# Designing a minibinder against an anti-sigma factor antagonist

The target is an anti-sigma factor antagonist from Jatrophihabitans.

Target sequence: MSSLSLSARRENGTAVLSLDGELDLATVPALRDTALAELGEPGTATLVLDLARLTFLDSTGIGCWIELRNHAEGAGKELALRAVPAAARRTVTIAGLAPVFGIDAS

Starting binder: MMSEEEIKKIIRQNLRRIEKLLEKGVKSEESKEDLRILIHALIQLTILLIQMKKKKEKEKEKN

The two are predicted to dock like this:
Amino acid sequence: MSSLSLSARRENGTAVLSLDGELDLATVPALRDTALAELGEPGTATLVLDLARLTFLDSTGIGCWIELRNHAEGAGKELALRAVPAAARRTVTIAGLAPVFGIDAS
Amino acid sequence: MMSEEEIKKIIRQNLRRIEKLLEKGVKSEESKEDLRILIHALIQLTILLIQMKKKKEKEKEKN
Repeated sequence: MSSLSLSARRENGTAVLSLDGELDLATVPALRDTALAELGEPGTATLVLDLARLTFLDSTGIGCWIELRNHAEGAGKELALRAVPAAARRTVTIAGLAPVFGIDAS
Repeated sequence: MMSEEEIKKIIRQNLRRIEKLLEKGVKSEESKEDLRILIHALIQLTILLIQMKKKKEKEKEKN
């Protein structure tokens, strides 16, 4: 029922992964597997998650983003979020994680 | 890049928020979701802190 469509493109050392739909327990595995594959590419220094079309986010999605950021840093790479929707900002703010992702919490 | 002290501050804040939620009782779906968010964040921030300490220890060994 819930769905997440992922599309990826590369811009030099940056991979941009666009999330379209819902990020929850059912769809997290798809994001995790795809993002880890992009982070594993030798030419990738930065993975950007484009959230402009994200319509739903829960705590499992937040956990996934933290896991991916930790993995990227362990590999000497960077994870960044782009176009964070208002609902996701609330969830990130409750967790106190706005600084972790470089998001203005105000 | 966040410092270890900034991460520890967030961990302490999350622990205080969890304590307050538990004192009030976790009955509503909103408070259950808030608790889940805080626990997930706590676990992942702790992992991040451990990774940062390991990196720091390796650099100290190199001088």

Every structure and binding effect here is computed rather than measured, and the predictions may be mistaken.

## The middle of helix 2

We begin with A41M, in the binder's second helix, and predicted affinity rises sharply. The alanine only grazes target I66, A95 and L97. Methionine lies against target S59, I62, A95 and L97, and a backbone hydrogen bond to S59 appears. The likely explanation is that a long, flexible, nonpolar side chain fills space that a methyl group leaves empty. This variant becomes the parent sequence, the design on which we build and against which we compare.

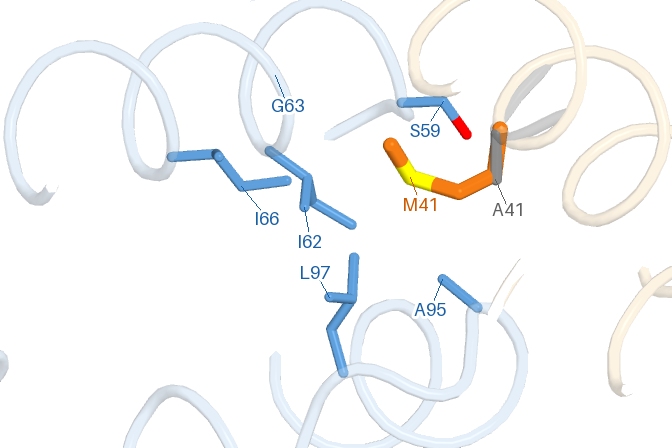
A41M near target S59, I62, I66, A95 and L97, with the old binder laid onto the new pose, the old side chain gray, the new one orange and target residues blue. Only one of the repeated predictions is pictured each time, with dashes for its possible hydrogen bonds; the text counts only contacts that most of the models share.

Round 2 brings E6S/Q44D, which is computed to be strongly unfavorable. In the parent sequence, binder E6 has no lasting contact with the target, while Q44 rests against target S59 and T60. The variant cannot be placed reliably, so we have no new contacts to read. Shortening residue 44 may matter, but we cannot separate the two replacements.

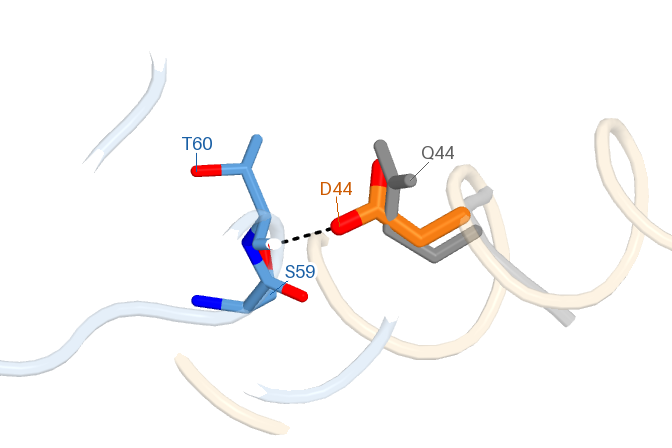
Q44D with target S59 and T60.

With Q44E/Q51K in round 3, the modelled interface improves. Glutamate has the same reach as glutamine and stays against target S59 and T60. Farther along helix 2, where Q51 had no steady partner, lysine forms a salt bridge with target E67. That pairing of opposite charges is a plausible source of the gain, though it is not tested alone. We keep both replacements.

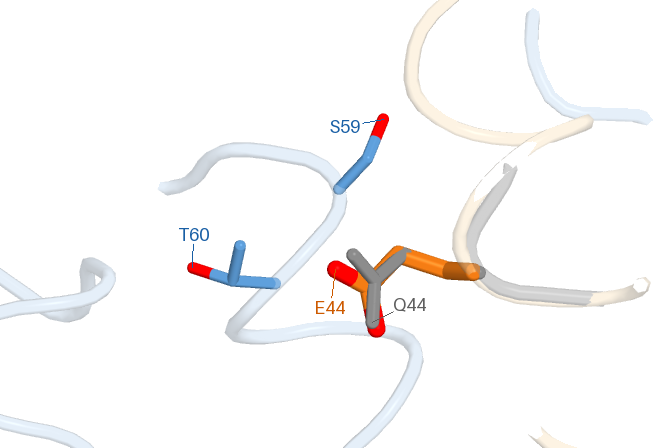
Q44E with target S59 and T60.

Round 4, M41E/L48R, gives a far poorer predicted binder. Binder M41 had been nestled among target I62, A95 and L97, and L48 had leaned on target I66. Now there is no trustworthy model of the complex. Both replacements put a charge against nonpolar surface, where shedding water is costly, and either could be responsible.

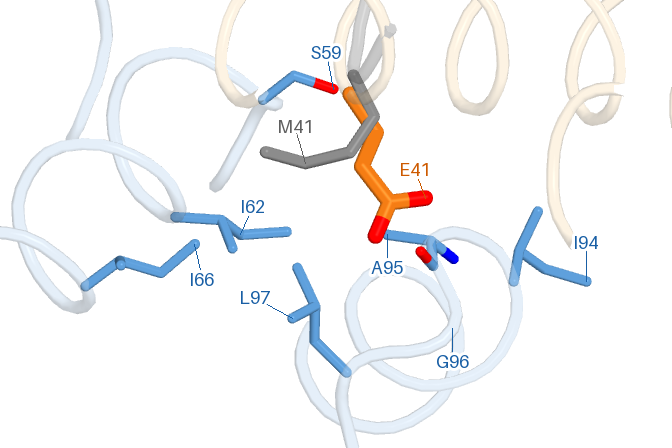
M41E, laid onto the earlier design's pose, with target residues including I62, I66, A95 and L97.

## Polar contacts and the ends of the chain

Next comes R17T/D34S/K51E, and predicted affinity falls. In helix 1, threonine loses the hydrogen bond that binder R17 made to the backbone of target I94. Serine at 34 still touches I94 but gives up the salt bridge to target R90, and binder E30 stops resting against that arginine. Reversing the charge at 51 removes the bridge to target E67. Any of these losses could contribute, and the parent sequence stays as it is.

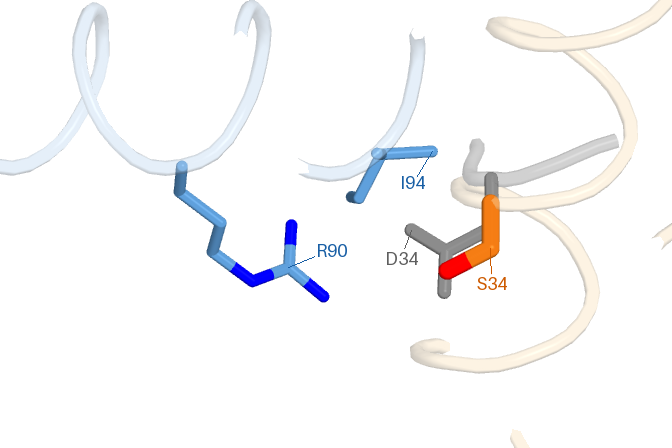
D34S with target R90 and I94.

In round 6, E4S/L48I is predicted to be helpful. Binder position 4 stays clear of the target with either residue. At 48, leucine touched target I66, whereas isoleucine meets G63, I66 and E67. The two are isomers, so I would infer that branching nearer the backbone suits the shape of this target helix, although E4S may also play a part. Both are carried forward.

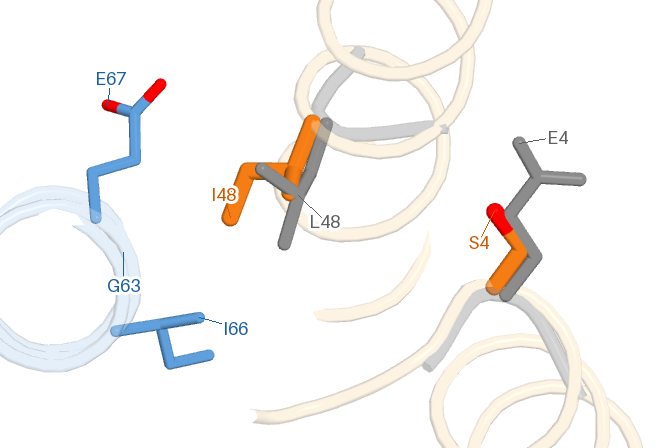
L48I and E4S, with target G63, I66 and E67.

K62N, in round 7, leaves predicted affinity essentially unchanged. This position is at the far end of the binder's second helix, and neither lysine nor asparagine engages the target. We stay with lysine.

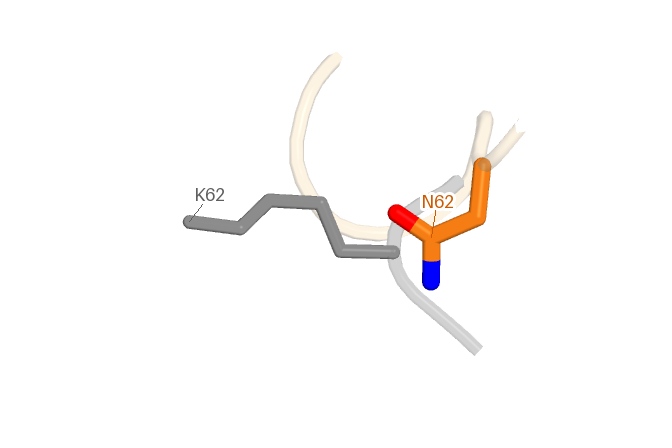
K62N, with the old binder laid onto the new pose and no target residue close enough to draw.

Round 8 combines M2F/N14I/E44P, and the modelled interface deteriorates badly. In the binder's N-terminal loop, phenylalanine keeps methionine's contact with target V100 and its backbone hydrogen bond to N70, while spreading onto I66, R69 and the rest of N70. But isoleucine at 14 cannot make asparagine's hydrogen bond to the backbone of target A95. Proline at 44 loses target T60 and may distort helix 2, where binder I37 loses its backbone bond to target S59 and H40 gains one. So broader contact at one position does not guarantee a better prediction overall.

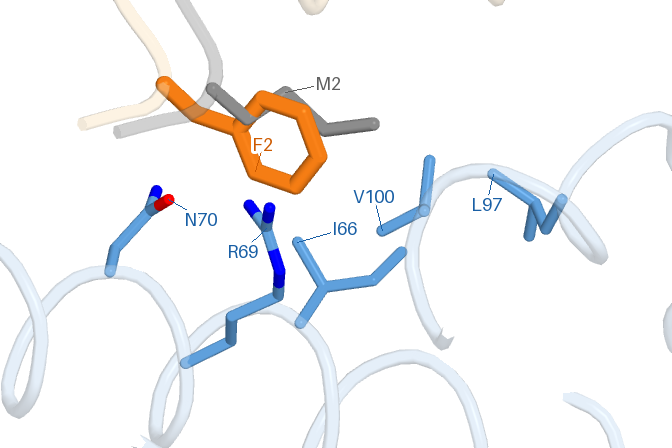
M2F with target I66, R69, N70, L97 and V100.

## Nonpolar side chains along the binder

For L45P, in round 9, the predicted effect is very harmful. Binder L45 only brushes target I66, yet with proline there the binder has no dependable placement. Losing so light a contact hardly explains that. Proline lacks the amide hydrogen that a helix needs, so it probably disrupts the stretch carrying binder M41, E44 and I48.

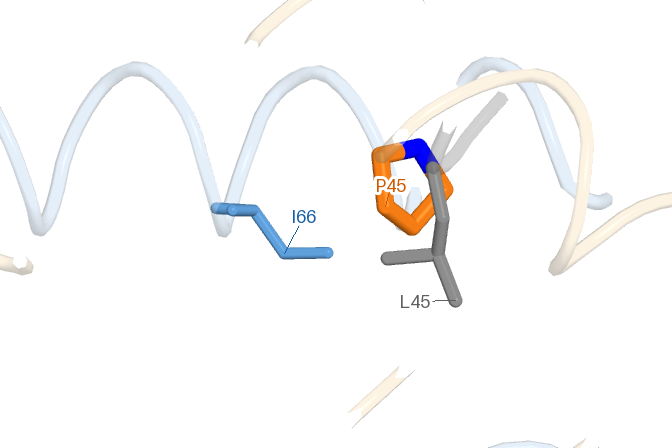
L45P with target I66.

In round 10 we have I37S, and predicted affinity drops steeply. Binder I37 sits against target T91, I94 and A95, with a backbone hydrogen bond to S59. Serine holds none of these, and binder M41, one helical turn away, loses its own bond to S59. This replacement comes alone, so position 37 clearly matters in the model. Its nonpolar bulk seems to seat this whole part of the helix.

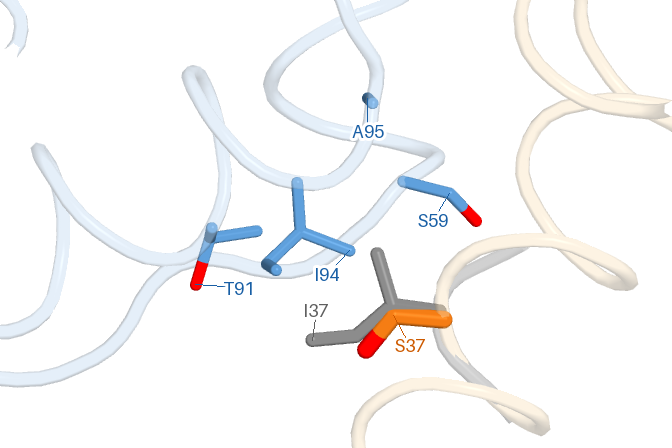
I37S with target S59, T91, I94 and A95.

M2L, in round 11, is predicted to be harmless, with no clear benefit. Like methionine, leucine in the binder's loop touches target V100 and keeps the backbone hydrogen bond to N70. A nonpolar side chain of similar size apparently serves equally well. The parent sequence retains methionine.

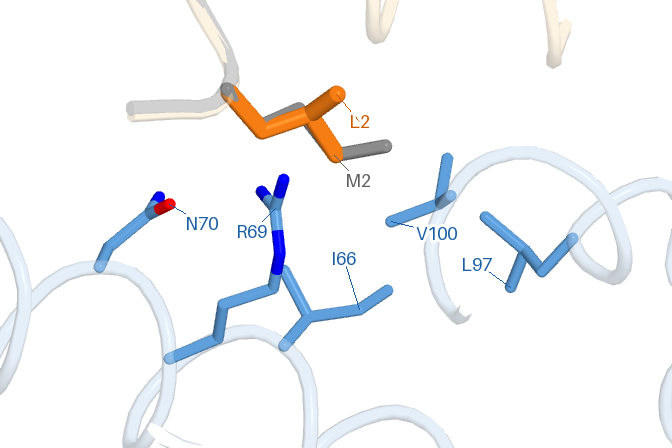
M2L with target I66, R69, N70, L97 and V100.

Round 12 introduces I10V/I48T, which is computed to be unfavorable. In helix 1, valine preserves isoleucine's contact with target L97 and adds G96. Threonine at 48, however, keeps only a faint touch on target I66, leaving G63 and E67, and the bridge from binder K51 to E67 disappears. The contacts point toward position 48, where branching without enough nonpolar bulk may be insufficient, but neither replacement is isolated.

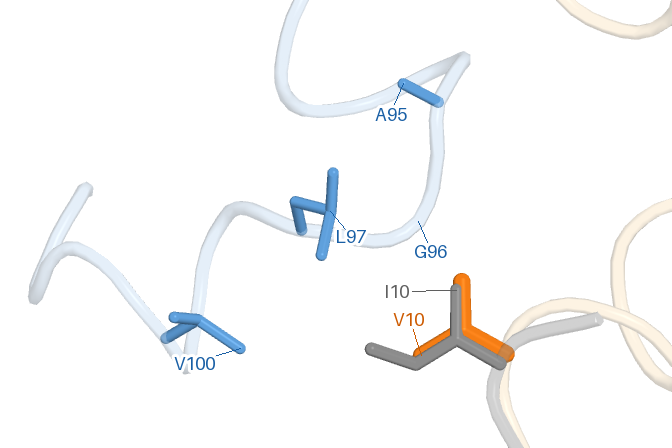
I10V with target A95, G96, L97 and V100.

The round 13 variant, M1L/D34L/I37T, is a much poorer predicted binder. Leucine at 1 keeps the backbone hydrogen bond to target E73 but leaves N70. Leucine at 34 still meets target I94 but cannot form a salt bridge with R90. Threonine at 37 holds only I94, losing T91, A95 and the bond to S59, and binder M41 again loses its S59 bond. This resembles what we saw with serine at 37, though the other replacements may share the cost.

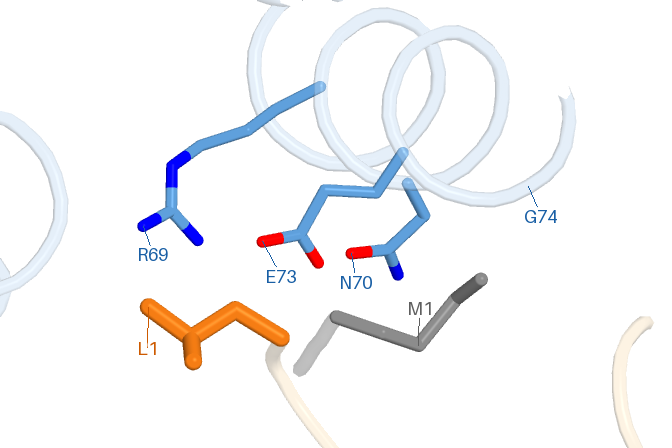
M1L with target R69, N70, E73 and G74.

## The face of helix 2 and its neighbours

Round 14 is I7V/R17K/H40G, and predicted affinity rises. Binder position 7 has no stable contact before or after. Lysine at 17 donates a hydrogen bond to the backbone of target I94, just as arginine did. Glycine at 40, like histidine, only skims target S59. The contacts do not explain this gain, but all three replacements enter the parent sequence.

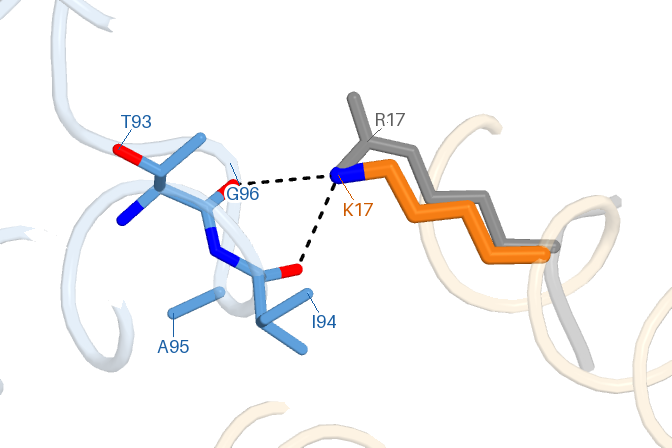
R17K with target T93, I94, A95 and G96.

With M2W, in round 15, the modelled interface deteriorates. Tryptophan retains methionine's contacts with target L97 and V100 and adds I66. Yet the backbone hydrogen bond to target N70 is gone, and binder M1 comes away from N70 too. Since leucine and phenylalanine both kept that bond, the larger double ring may be displacing the loop.

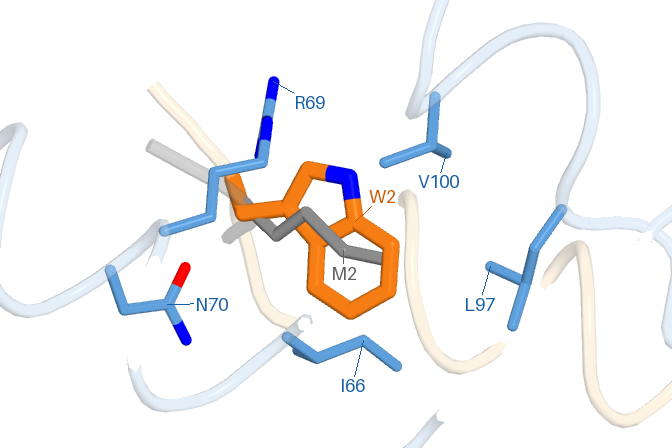
M2W with target I66, R69, N70, L97 and V100.

In round 16, D34Q/E44D/M52Q is predicted to be harmful. Neutral glutamine at 34 loses the salt bridge to target R90 and only grazes R90 and I94. Binder position 52 remains in marginal contact with target N70. Aspartate at 44 stays against target S59 and T60 and adds hydrogen bonds to S59 and the T60 backbone. Meanwhile, binder I37 and M41 lose their backbone bonds to S59, and G40 gains one. The helix may be shifting, so the new bonds could come at the expense of the earlier fit.

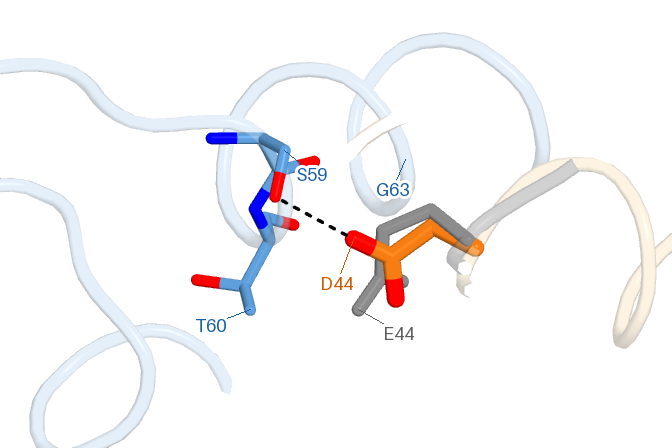
E44D with target S59, T60 and G63.

For I37Q/E44D, in round 17, predicted affinity falls a long way. Binder I37 had covered target T91, I94 and A95, and E44 had rested on S59 and T60, but the variant yields no credible arrangement on the target. Aspartate at 44 still allowed a modelled complex in round 16, which casts suspicion on the polar glutamine at 37, although the backgrounds differ.

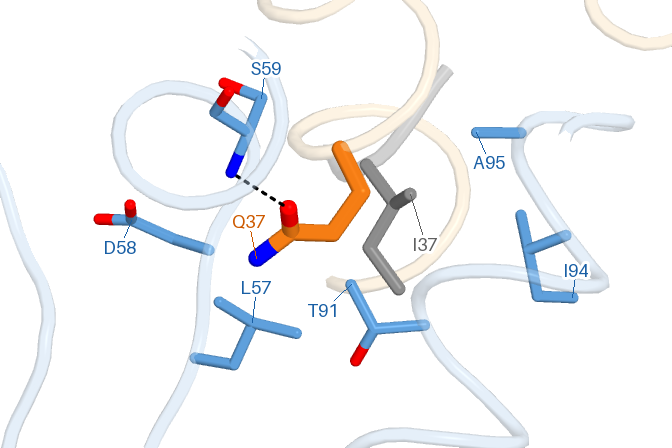
I37Q with target residues including S59, T91, I94 and A95.

## The interface as a whole

The best design is the one from round 14, carrying E4S/I7V/R17K/H40G/A41M/Q44E/L48I/Q51K. It is a far better predicted binder than the starting design, and its interface is modelled with confidence.

Final binder: MMSSEEVKKIIRQNLRKIEKLLEKGVKSEESKEDLRILIGMLIELTIILIKMKKKKEKEKEKN

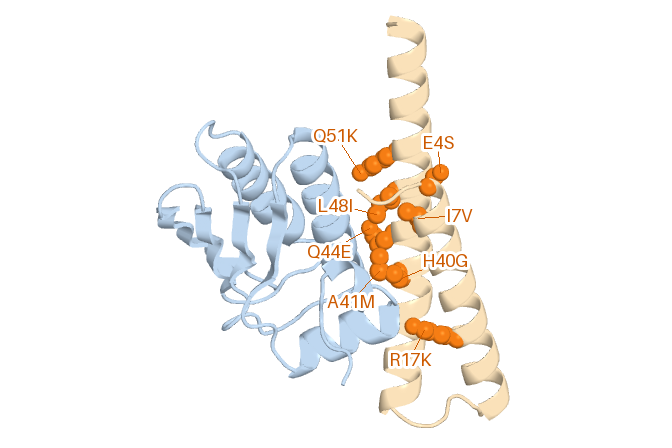
The final complex, with the target pale blue, the binder pale orange and side chains that differ from the start as orange spheres.

So what does this target want? Above all, the predictions favor substantial nonpolar side chains along binder helix 2: isoleucine at 37 against target T91, I94 and A95, and methionine at 41 against I62, A95 and L97. Single replacements support both. Isoleucine at 48 is favored against target I66 and E67, on evidence from combined replacements. Binder I10 and L38 add contact with target L97 and I94, respectively, and methionine or leucine suits position 2 beside target V100.

Around this core, the favored designs pair opposite charges, with binder E30 and D34 facing target R90, and K51 facing target E67. They also offer hydrogen bond donors, N14 and either lysine or arginine at 17, to the backbone of target A95 and I94, and they place glutamate at 44 against target S59 and T60. These preferences are less certain, because none is tested alone.

The predictions argue against proline within helix 2, tryptophan at 2, and small or polar residues at 37. More tentatively, they disfavor charge at 41, charged or polar residues at 48, aspartate at 44, and giving up the salt bridges to target R90 and E67.